# Design review of a minibinder against a Microbacterium PadR-domain protein

The target was the transcription regulator PadR N-terminal domain-containing protein from Microbacterium.

Target sequence, possibly one domain of the protein: MSVRLSLLAILDRGACYGSQLRAEYERRTGARVNVGQVYTTLERLERDGLVQGAGIDDEARVLWDLTDDGRAEARAWLSGASLVEGRDDVALKLALAVTLPGADVPGILSVQRDATRAALAEVDEELPDAVPAAIVRAARRERLEADLRWLDEVEELAAGAESFDLSEDRPRRGRPARSAV

Starting binder sequence: DRLYAQYIEDFDALLADTEGNPERQELLRRHRAELIELYDSGVSEAELRRRFDAMMAEYMALVKEQAAAQ

The two are predicted to dock like this:
């Protein structure tokens, strides 16, 4: 989940202190966020002109509020479809691995399957007590189950893949010999 | 979880993330010690929250100062 967009959406409801903003994020998304992540995000948002901070004279605290640009971005995000794909490390790793001579693709798949099953078991142990947490847990559970089905599809695709060496137009590196593990 | 325990974990995470920056670590250690004293003195949860926010504002100012010096 995007921390920066979530913080903008919360601030559209009103200005917040940093600890308040962190607490609102957690109760509205059901996800944990550490304070370093919140403040790093606020710094970037301020540098980008999306938020602004003001001191409160008697307390030396900073009250964070949206700029006009920040409000526009928050509202566009909430009202628009969210189809932005983040970097998918597993998909990119598997796509790369099938091209590498000697890579142990079945072993990589086995490790990923085991990790995915362990994560799913951990999610199944969660007992959310509010709707926001239940929404986030449901999405994570469905993603982990879909990942298991996707890994079965990758195994089938990998059976038809052919690895290849570096281009001959460039300096060549020695190709590793395949060994049994 | 209790607010105090959460703030201590926050300082410990920030200290781990700033191991290349002795100026930030010095400030974080001072703030952490102050938070412990406040908690032991029995301040309200609201006061603890207000003081933590002030600590983070000071930390943010240091971060901005260091970025500007670059």
């Amino acid at each position: 989940m995007s921390v920066r967009l979530s913080l903008l959406a919360i601030l559209d409801r009103g200005a917040c202190y940093g600890s308040q903003l962190r607490a609102e994020y957690e109760r509205r998304t059901g996800a944990r966020v550490n304070v370093g992540q919140v403040y790093t995000t606020l710094e970037r948002l301020e540098r980008d002109g999306l938020v602004q901070g003001a001191g409160i004279d008697d307390e030396a605290r900073v009250l964070w509020d949206l700029t006009d640009d920040g409000r526009a971005e928050a509202r566009a995000w909430l009202s628009g479809a969210s189809l932005v794909e983040g970097r998918d490390d597993v998909a990119l790793k598997l796509a790369l691995a099938v091209t590498l001579p000697g890579a142990d693709v079945p072993g990589i798949l086995s490790v990923q399957r085991d990790a995915t099953r362990a994560a799913l078991a951990e999610v199944d142990e969660e007992l959310p007590d509010a709707v926001p947490a239940a929404i986030v847990r449901a999405a994570r559970r469905e993603r982990l189950e879909a990942d298991l089905r996707w890994l079965d599809e990758v195994e089938e695709l990998a059976a038809g893949a052919e690895s290849f060496d570096l281009s001959e137009d460039r300096p060549r590196r020695g190709r590793p010999a395949r060994s049994a593990v | 979880d209790r607010l105090y325990a959460q703030y201590i974990e926050d300082f410990d995470a920030l200290l781990a993330d700033t191991e290349g920056n002795p100026e930030r670590q010095e400030l974080l250690r001072r703030h952490r010690a102050e938070l412990i004293e406040l908690y032991d003195s029995g301040v309200s949860e609201a006061e603890l929250r207000r003081r933590f926010d002030a600590m983070m504002a000071e930390y943010m100012a240091l971060v901005k100062e260091q970025a500007a010096a670059q």

None of these binders was made or assayed, so every structure and binding effect described is a prediction.

1. The first trial made Met56Ile and Met60Glu in helix 3 of the starting design, the initial reference. Met56 lay against the target's Val35 and Tyr39, and Met60 against its Tyr39 and Glu43. The variant was predicted to bind much more weakly and was dropped. It could not be placed reliably on the target. A branched residue at 56 may have fitted poorly, or Glu60 may have repelled the target's Glu43.

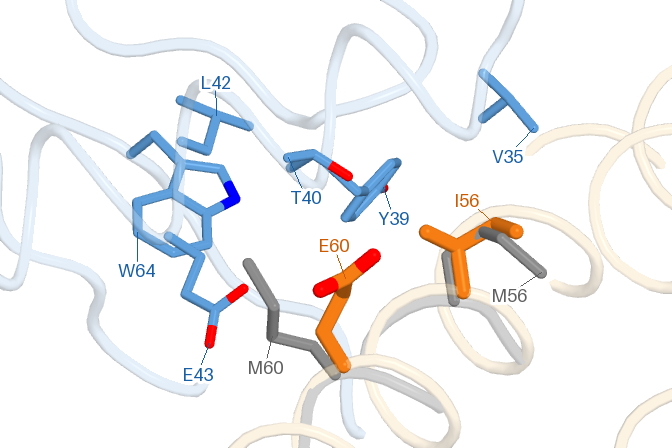
Met56Ile and Met60Glu overlaid on the reference pose, with old side chains gray, new ones orange and target residues, including Val35, Tyr39 and Glu43, blue. The close-ups each come from a single predicted structure, whose polar contacts are dashed; the discussion ignores those that don't recur across predictions.

2. Gln6Arg in helix 1 was combined with Arg49Asp and Ala61Glu in helix 3. Gln6 rested on the target's Arg22, Arg49 grazed its Ser19, and Ala61 had no steady partner. The predicted effect was negative, and the reference stayed. No dependable pose emerged to show which mutation mattered, although the added negative charge on helix 3 was one possible cause.

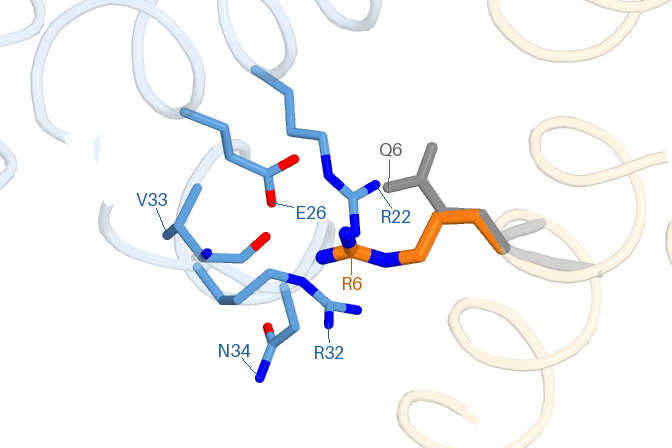
Gln6Arg overlaid on the reference pose, near target Arg22, Glu26 and Arg32.

3. This trial made Gln6Lys, Ala57Phe and Met60Ile. Gln6 touched the target's Arg22, Ala57 skimmed its Ala60–Val62 loop, and Met60 met its Tyr39 and Glu43. The variant was expected to be a much weaker binder and was set aside. Its placement was uncertain. A rigid ring at 57 or a side chain branching near the backbone at 60 may have kept helix 3 from seating.

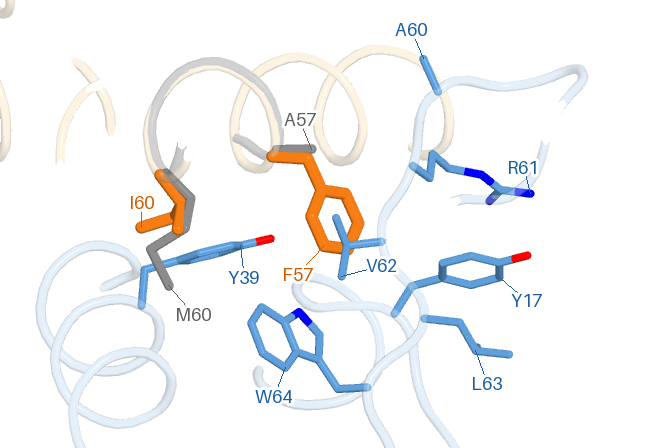
Ala57Phe and Met60Ile overlaid on the reference pose, near target Tyr39, Val62 and Trp64.

4. Gln6Arg was paired with Tyr59Trp in helix 3. Gln6 leaned on the target's Arg22, while Tyr59 made no consistent contact. The variant was predicted to bind much more tightly and became the reference. Arg6 formed a salt bridge with the target's Glu26, hydrogen-bonded to its Val33 backbone, and lay against its Arg22 and Arg32 despite their like charge. Trp59 reached the target's Tyr39. Both the polar bonds and the larger ring plausibly helped, which suggested that the loss in trial 2 came from the mutations accompanying Arg6.

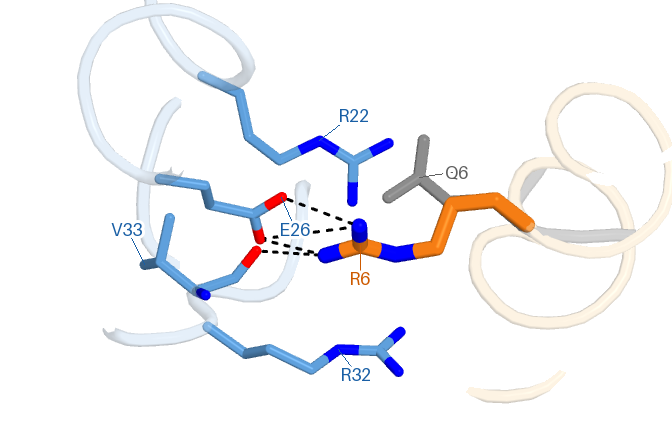
Gln6Arg with target Arg22, Glu26, Arg32 and Val33.

5. Phe52Trp and Lys64Ala altered helix 3, where Phe52 covered the target's Val35 and Lys64 formed a salt bridge with its Glu46. The predicted effect was negative, so neither was kept. Trp52 stayed on the target's Val35 and hydrogen-bonded to its Tyr39, but Ala64 only brushed its Glu43, and the binder's Arg6 lost its backbone hydrogen bond to the target. The lost polar contacts may have outweighed the new one.

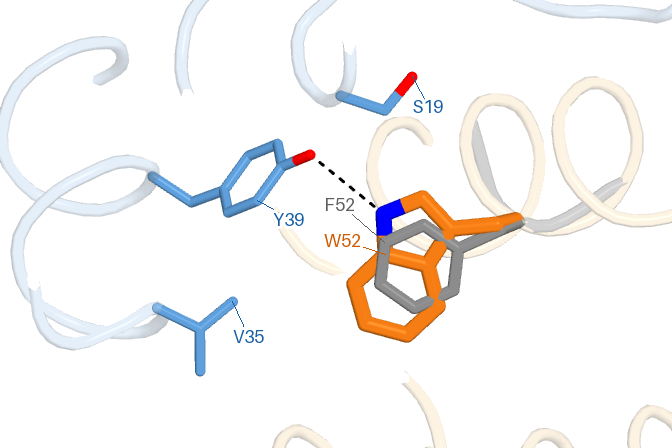
Phe52Trp near target Ser19, Val35 and Tyr39, with the old binder overlaid on the new pose.

6. Asp53Ile and Ala54Tyr changed neighbours in helix 3. Asp53 hydrogen-bonded to the side chain and backbone of the target's Ser19 and touched its Arg61, while Ala54 sat against its Ala60. Predicted binding was much weaker, and the pair was dropped. The bound arrangement was unresolved. An isoleucine side chain cannot replace aspartate's hydrogen bonds, and tyrosine may have crowded the target loop.

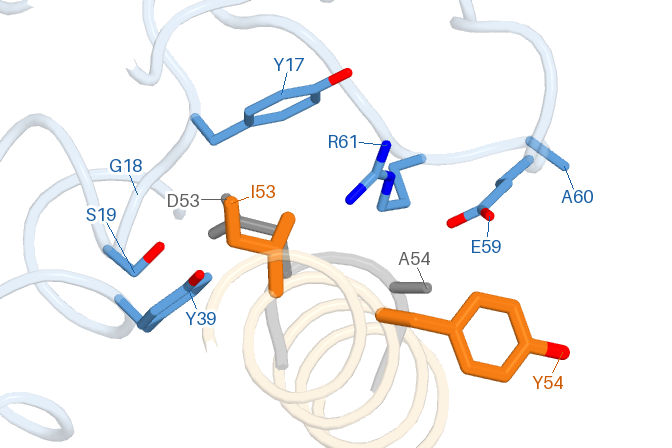
Asp53Ile and Ala54Tyr with target Ser19, Ala60 and Arg61.

7. Arg6Glu, Tyr7Ala and Met60Trp came together. Arg6 paired with the target's Glu26, Tyr7 lightly touched its Ser19 and Arg22, and Met60 lay among its Tyr39, Glu43 and Trp64. The predicted effect was strongly negative, leaving the reference unchanged. No trustworthy contacts could be assigned. Reversing the charge at 6 would remove the Glu26 pairing, and tryptophan may have been too bulky at 60.

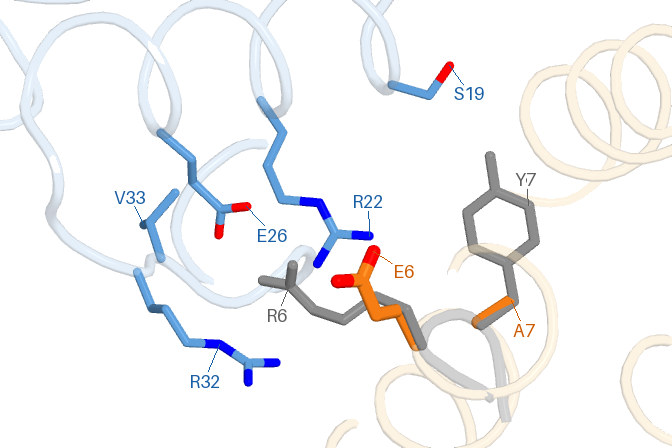
Arg6Glu and Tyr7Ala overlaid on the reference pose, near target Ser19, Arg22 and Glu26.

8. The mutations here were Arg6Gly, Arg49Tyr and Met60Leu. Arg6 bonded to the target's Glu26 and Val33, Arg49 grazed its Ser19, and Met60 contacted its Tyr39, Glu43 and Trp64. The variant was expected to be a far weaker binder and was discarded. It settled into no clear pose. Glycine removes the arginine's contacts and tends to destabilize helices, making it a plausible cause, though it was not tested alone.

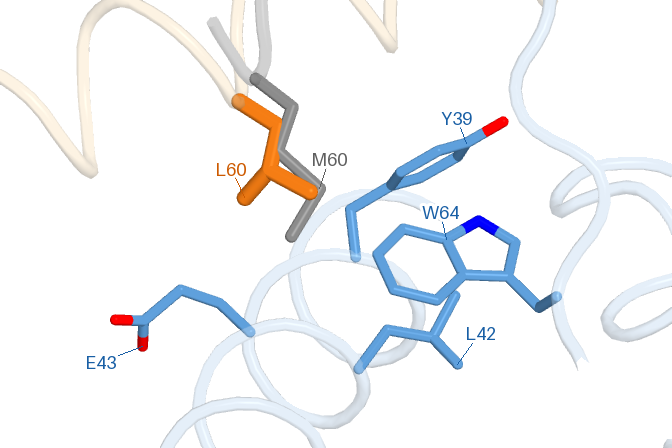
Met60Leu with target Tyr39, Leu42, Glu43 and Trp64.

9. Phe52Ser and Ala57Asp replaced the ring on the target's Val35 and the methyl group beside its Ala60–Val62 loop. The variant was predicted to bind much more weakly and was not kept. Its position on the target remained doubtful. Serine probably gave up hydrophobic packing, and aspartate may have been costly to bury near the target's Val62.

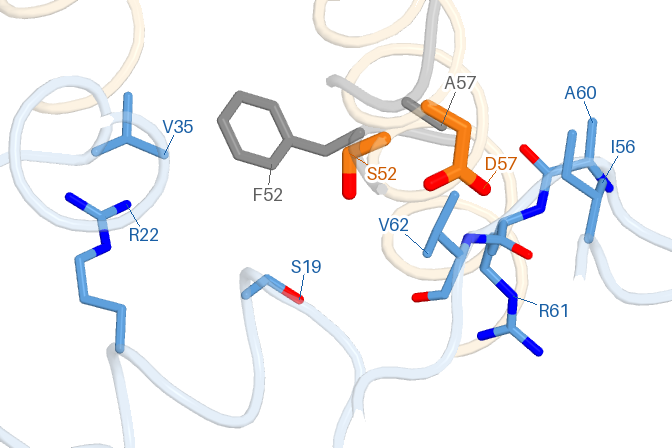
Phe52Ser and Ala57Asp overlaid on the reference pose, near target Val35, Arg61 and Val62.

10. Phe52Tyr, Ala54Val and Lys64Leu changed residues that met the target's Val35, Ala60 and Glu46, respectively. The predicted effect was negative, and the reference stood. Tyr52 contacted the target's Ser19 instead of Val35, Val54 remained on its Ala60, and Leu64 lay against its Glu43 with no salt bridge. As in trial 5, losing the lysine's charge pairing may have hurt, as may altering the ring at 52.

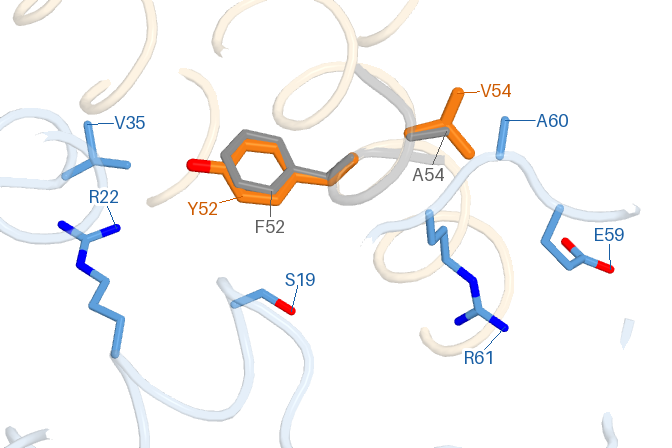
Phe52Tyr and Ala54Val near target Ser19, Val35 and Ala60, with the old binder overlaid.

11. Arg49Tyr was tried with Ala54Gly. Arg49 had only marginal contact with the target's Ser19, and Ala54 rested on its Ala60. The result was expected to be a weaker binder and was dropped. Tyr49 lay against the target's Ser19 and Gln20 and hydrogen-bonded to the Gln20 backbone. However, Gly54 scarcely reached the target loop, and the binder's Arg50 came close to the target's like-charged Arg61. Lost packing, a more flexible helix or that repulsion could have outweighed the gains.

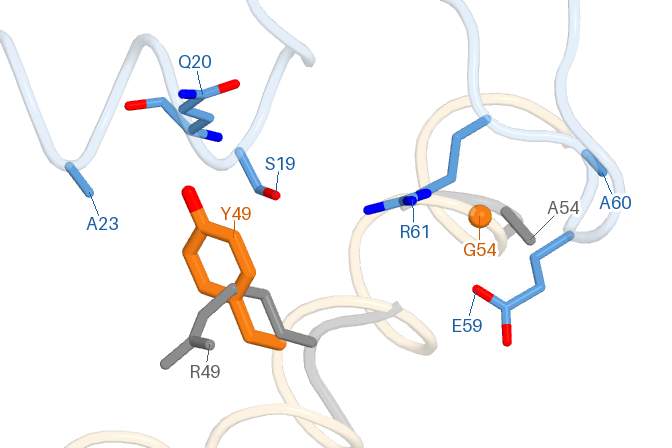
Arg49Tyr and Ala54Gly with target Ser19, Gln20, Ala60 and Arg61.

12. Tyr7Phe and Ala13Gln in helix 1 accompanied Ala46Asp in helix 3. Tyr7 skimmed the target's Ser19 and Arg22, and neither alanine had a steady target contact. The variant was predicted to bind more tightly, and all three mutations entered the reference. Phe7 just reached the target's Arg22, Gln13 brushed its Asn34, and Asp46 found no lasting partner. These contacts did not explain the gain.

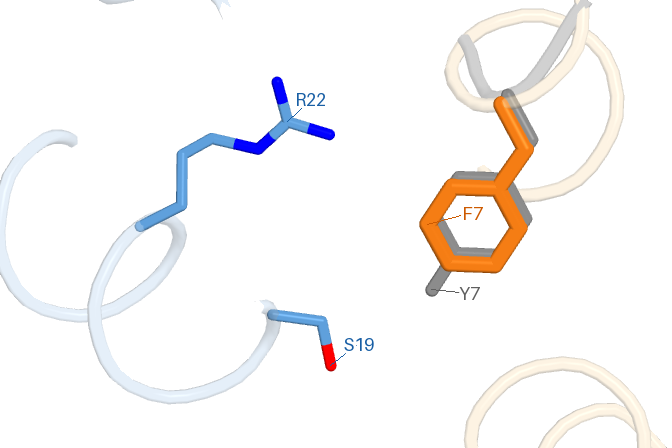
Tyr7Phe with target Ser19 and Arg22.

13. Glu9Asp in helix 1 and Lys64Pro in helix 3 changed residues that formed salt bridges with the target's Arg32 and Glu46, respectively. The predicted effect was strongly negative, and neither was retained. Both bridges disappeared, and the binder's Met56 left the target's Val35. The binder's Leu14 gained contact with the target's Gly36, and Asp53 gained bonds to the target's Tyr39 and Arg61. Aspartate was probably too short at 9, and proline may also have distorted helix 3.

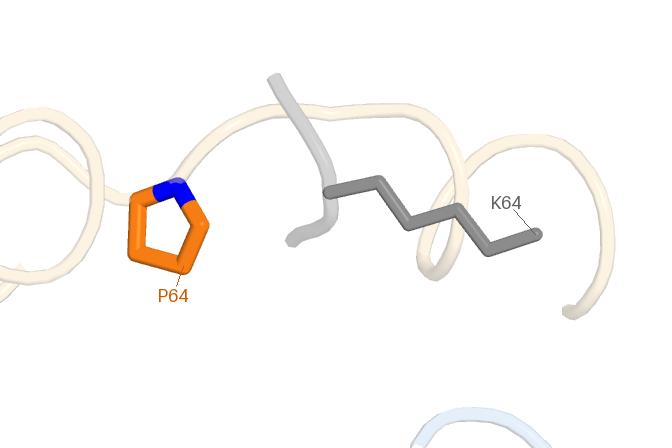
Lys64Pro with the old binder overlaid and no target residue near enough to draw.

14. This trial combined Arg6Glu, Glu9Tyr and Arg49Gln. Arg6 paired with the target's Glu26 and Glu9 with its Arg32, while Arg49 grazed its Ser19. The variant was predicted to bind far more weakly and was set aside. In a shifted pose, Glu6 paired with the target's Arg32, Tyr9 brushed its Asn34 and Gln49 rested on its Ser19. The binder's Asp10 lost its salt bridge to the target's Arg22, and Phe7 replaced Asp10 and Leu14 against the target's Val35. The altered charges may have pulled helix 1 out of register.

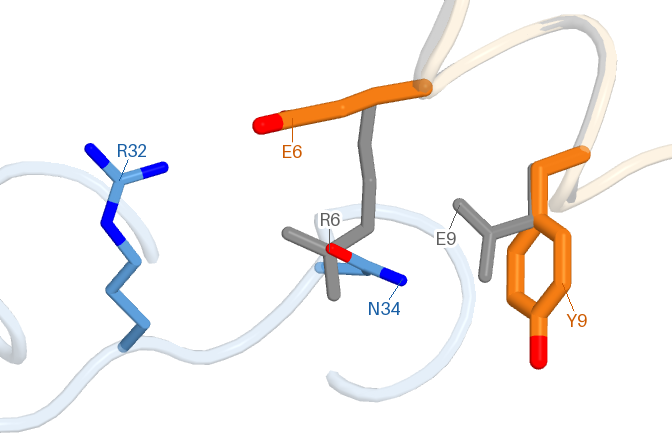
Arg6Glu and Glu9Tyr near target Arg32 and Asn34, with the old binder overlaid.

15. Arg6Phe came with two reversions, Gln13Ala and Trp59Tyr. Arg6 bonded to the target's Glu26 and Val33, while Gln13 lightly touched its Asn34 and Trp59 by now only grazed its Tyr39. A weaker binder was expected, so the reference remained. Phe6 lay on the target's Arg22 and Ala23, with a backbone hydrogen bond to Arg22. Ala13 still brushed the target's Asn34, and Tyr59 had no steady contact. The salt bridges from binder positions 6 and 9 were both lost, which may explain the decline.

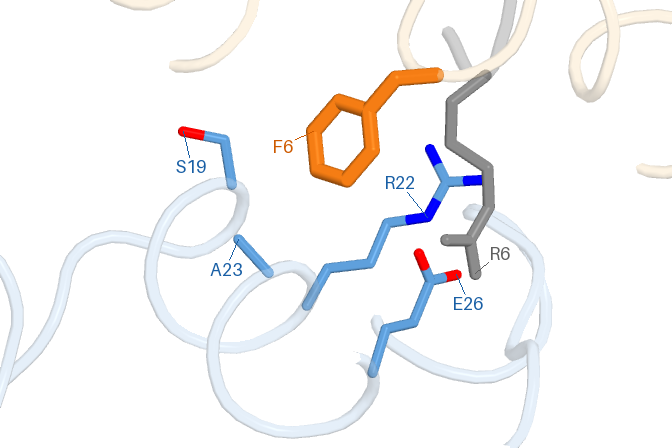
Arg6Phe near target Arg22, Ala23 and Glu26, with the old binder overlaid.

16. Ala57Leu and Met60Leu changed one face of helix 3. Ala57 skimmed the target's Ala60–Val62 loop, and Met60 touched its Tyr39, Leu42, Glu43 and Trp64. The predicted effect was positive, and the variant became the reference. Both leucines met the target's Tyr39 and Trp64, with Leu57 also reaching its Val62 and Leu60 its Thr40 and Glu43. The pose shifted, bringing the binder's Phe7 onto the target's Ser19 and Arg49 onto the target's Tyr17 and Ser19 backbone, while Arg6 lost its hydrogen bond to the target's Val33. Better filling of the hydrophobic patch was the likely benefit, though neither leucine was tested alone.

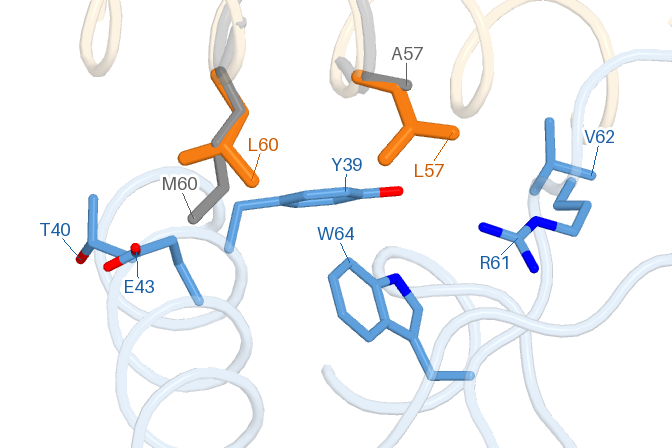
Ala57Leu and Met60Leu near target Tyr39, Val62 and Trp64, with the old binder overlaid.

The best design overall came from trial 16 and was predicted to bind much more tightly than the start, with a confidently modelled interface. It carried Gln6Arg, Tyr7Phe, Ala13Gln, Ala46Asp, Ala57Leu, Tyr59Trp and Met60Leu.

Final binder sequence: DRLYARFIEDFDQLLADTEGNPERQELLRRHRAELIELYDSGVSEDELRRRFDAMMLEWLALVKEQAAAQ

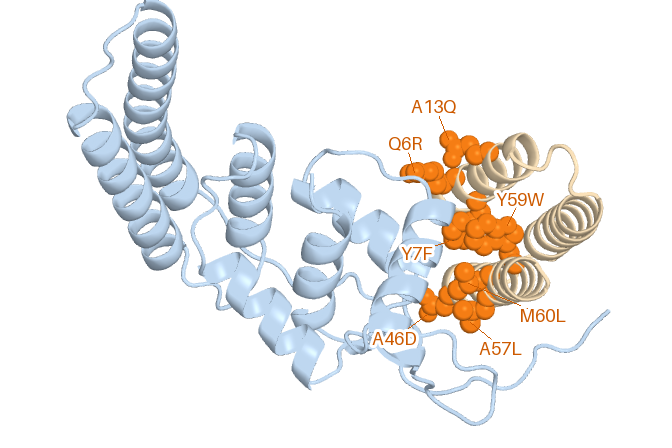
The whole final complex, with the target pale blue, the binder pale orange and side chains that differ from the start as orange spheres.

The predictions favored a hydrophobic face on binder helix 3. Phe52 and Met56 covered the target's Val35, leucines at 57 and 60 met its Tyr39 and Trp64, and Trp59 lay on its Gly36 and Thr40. Beside that face they favored polar anchors: Asp53 hydrogen-bonded to the target's Gly18, Ser19 and Tyr39, while Arg49 and Arg50 paired with its Asp169 and Glu59. On helix 1, they favored arginine at 6 for the target's Glu26, with Asp10 opposite its Arg22.

What to avoid is less certain, because every trial combined mutations. The predictions disfavored variants with acidic residues at binder positions 6, 49, 57 or 60, large rings at 54, 57 or 60, or glycine or proline introduced into the helices. Every variant that replaced Phe52, Asp53, Lys64 or an established Arg6 was also predicted to bind more weakly.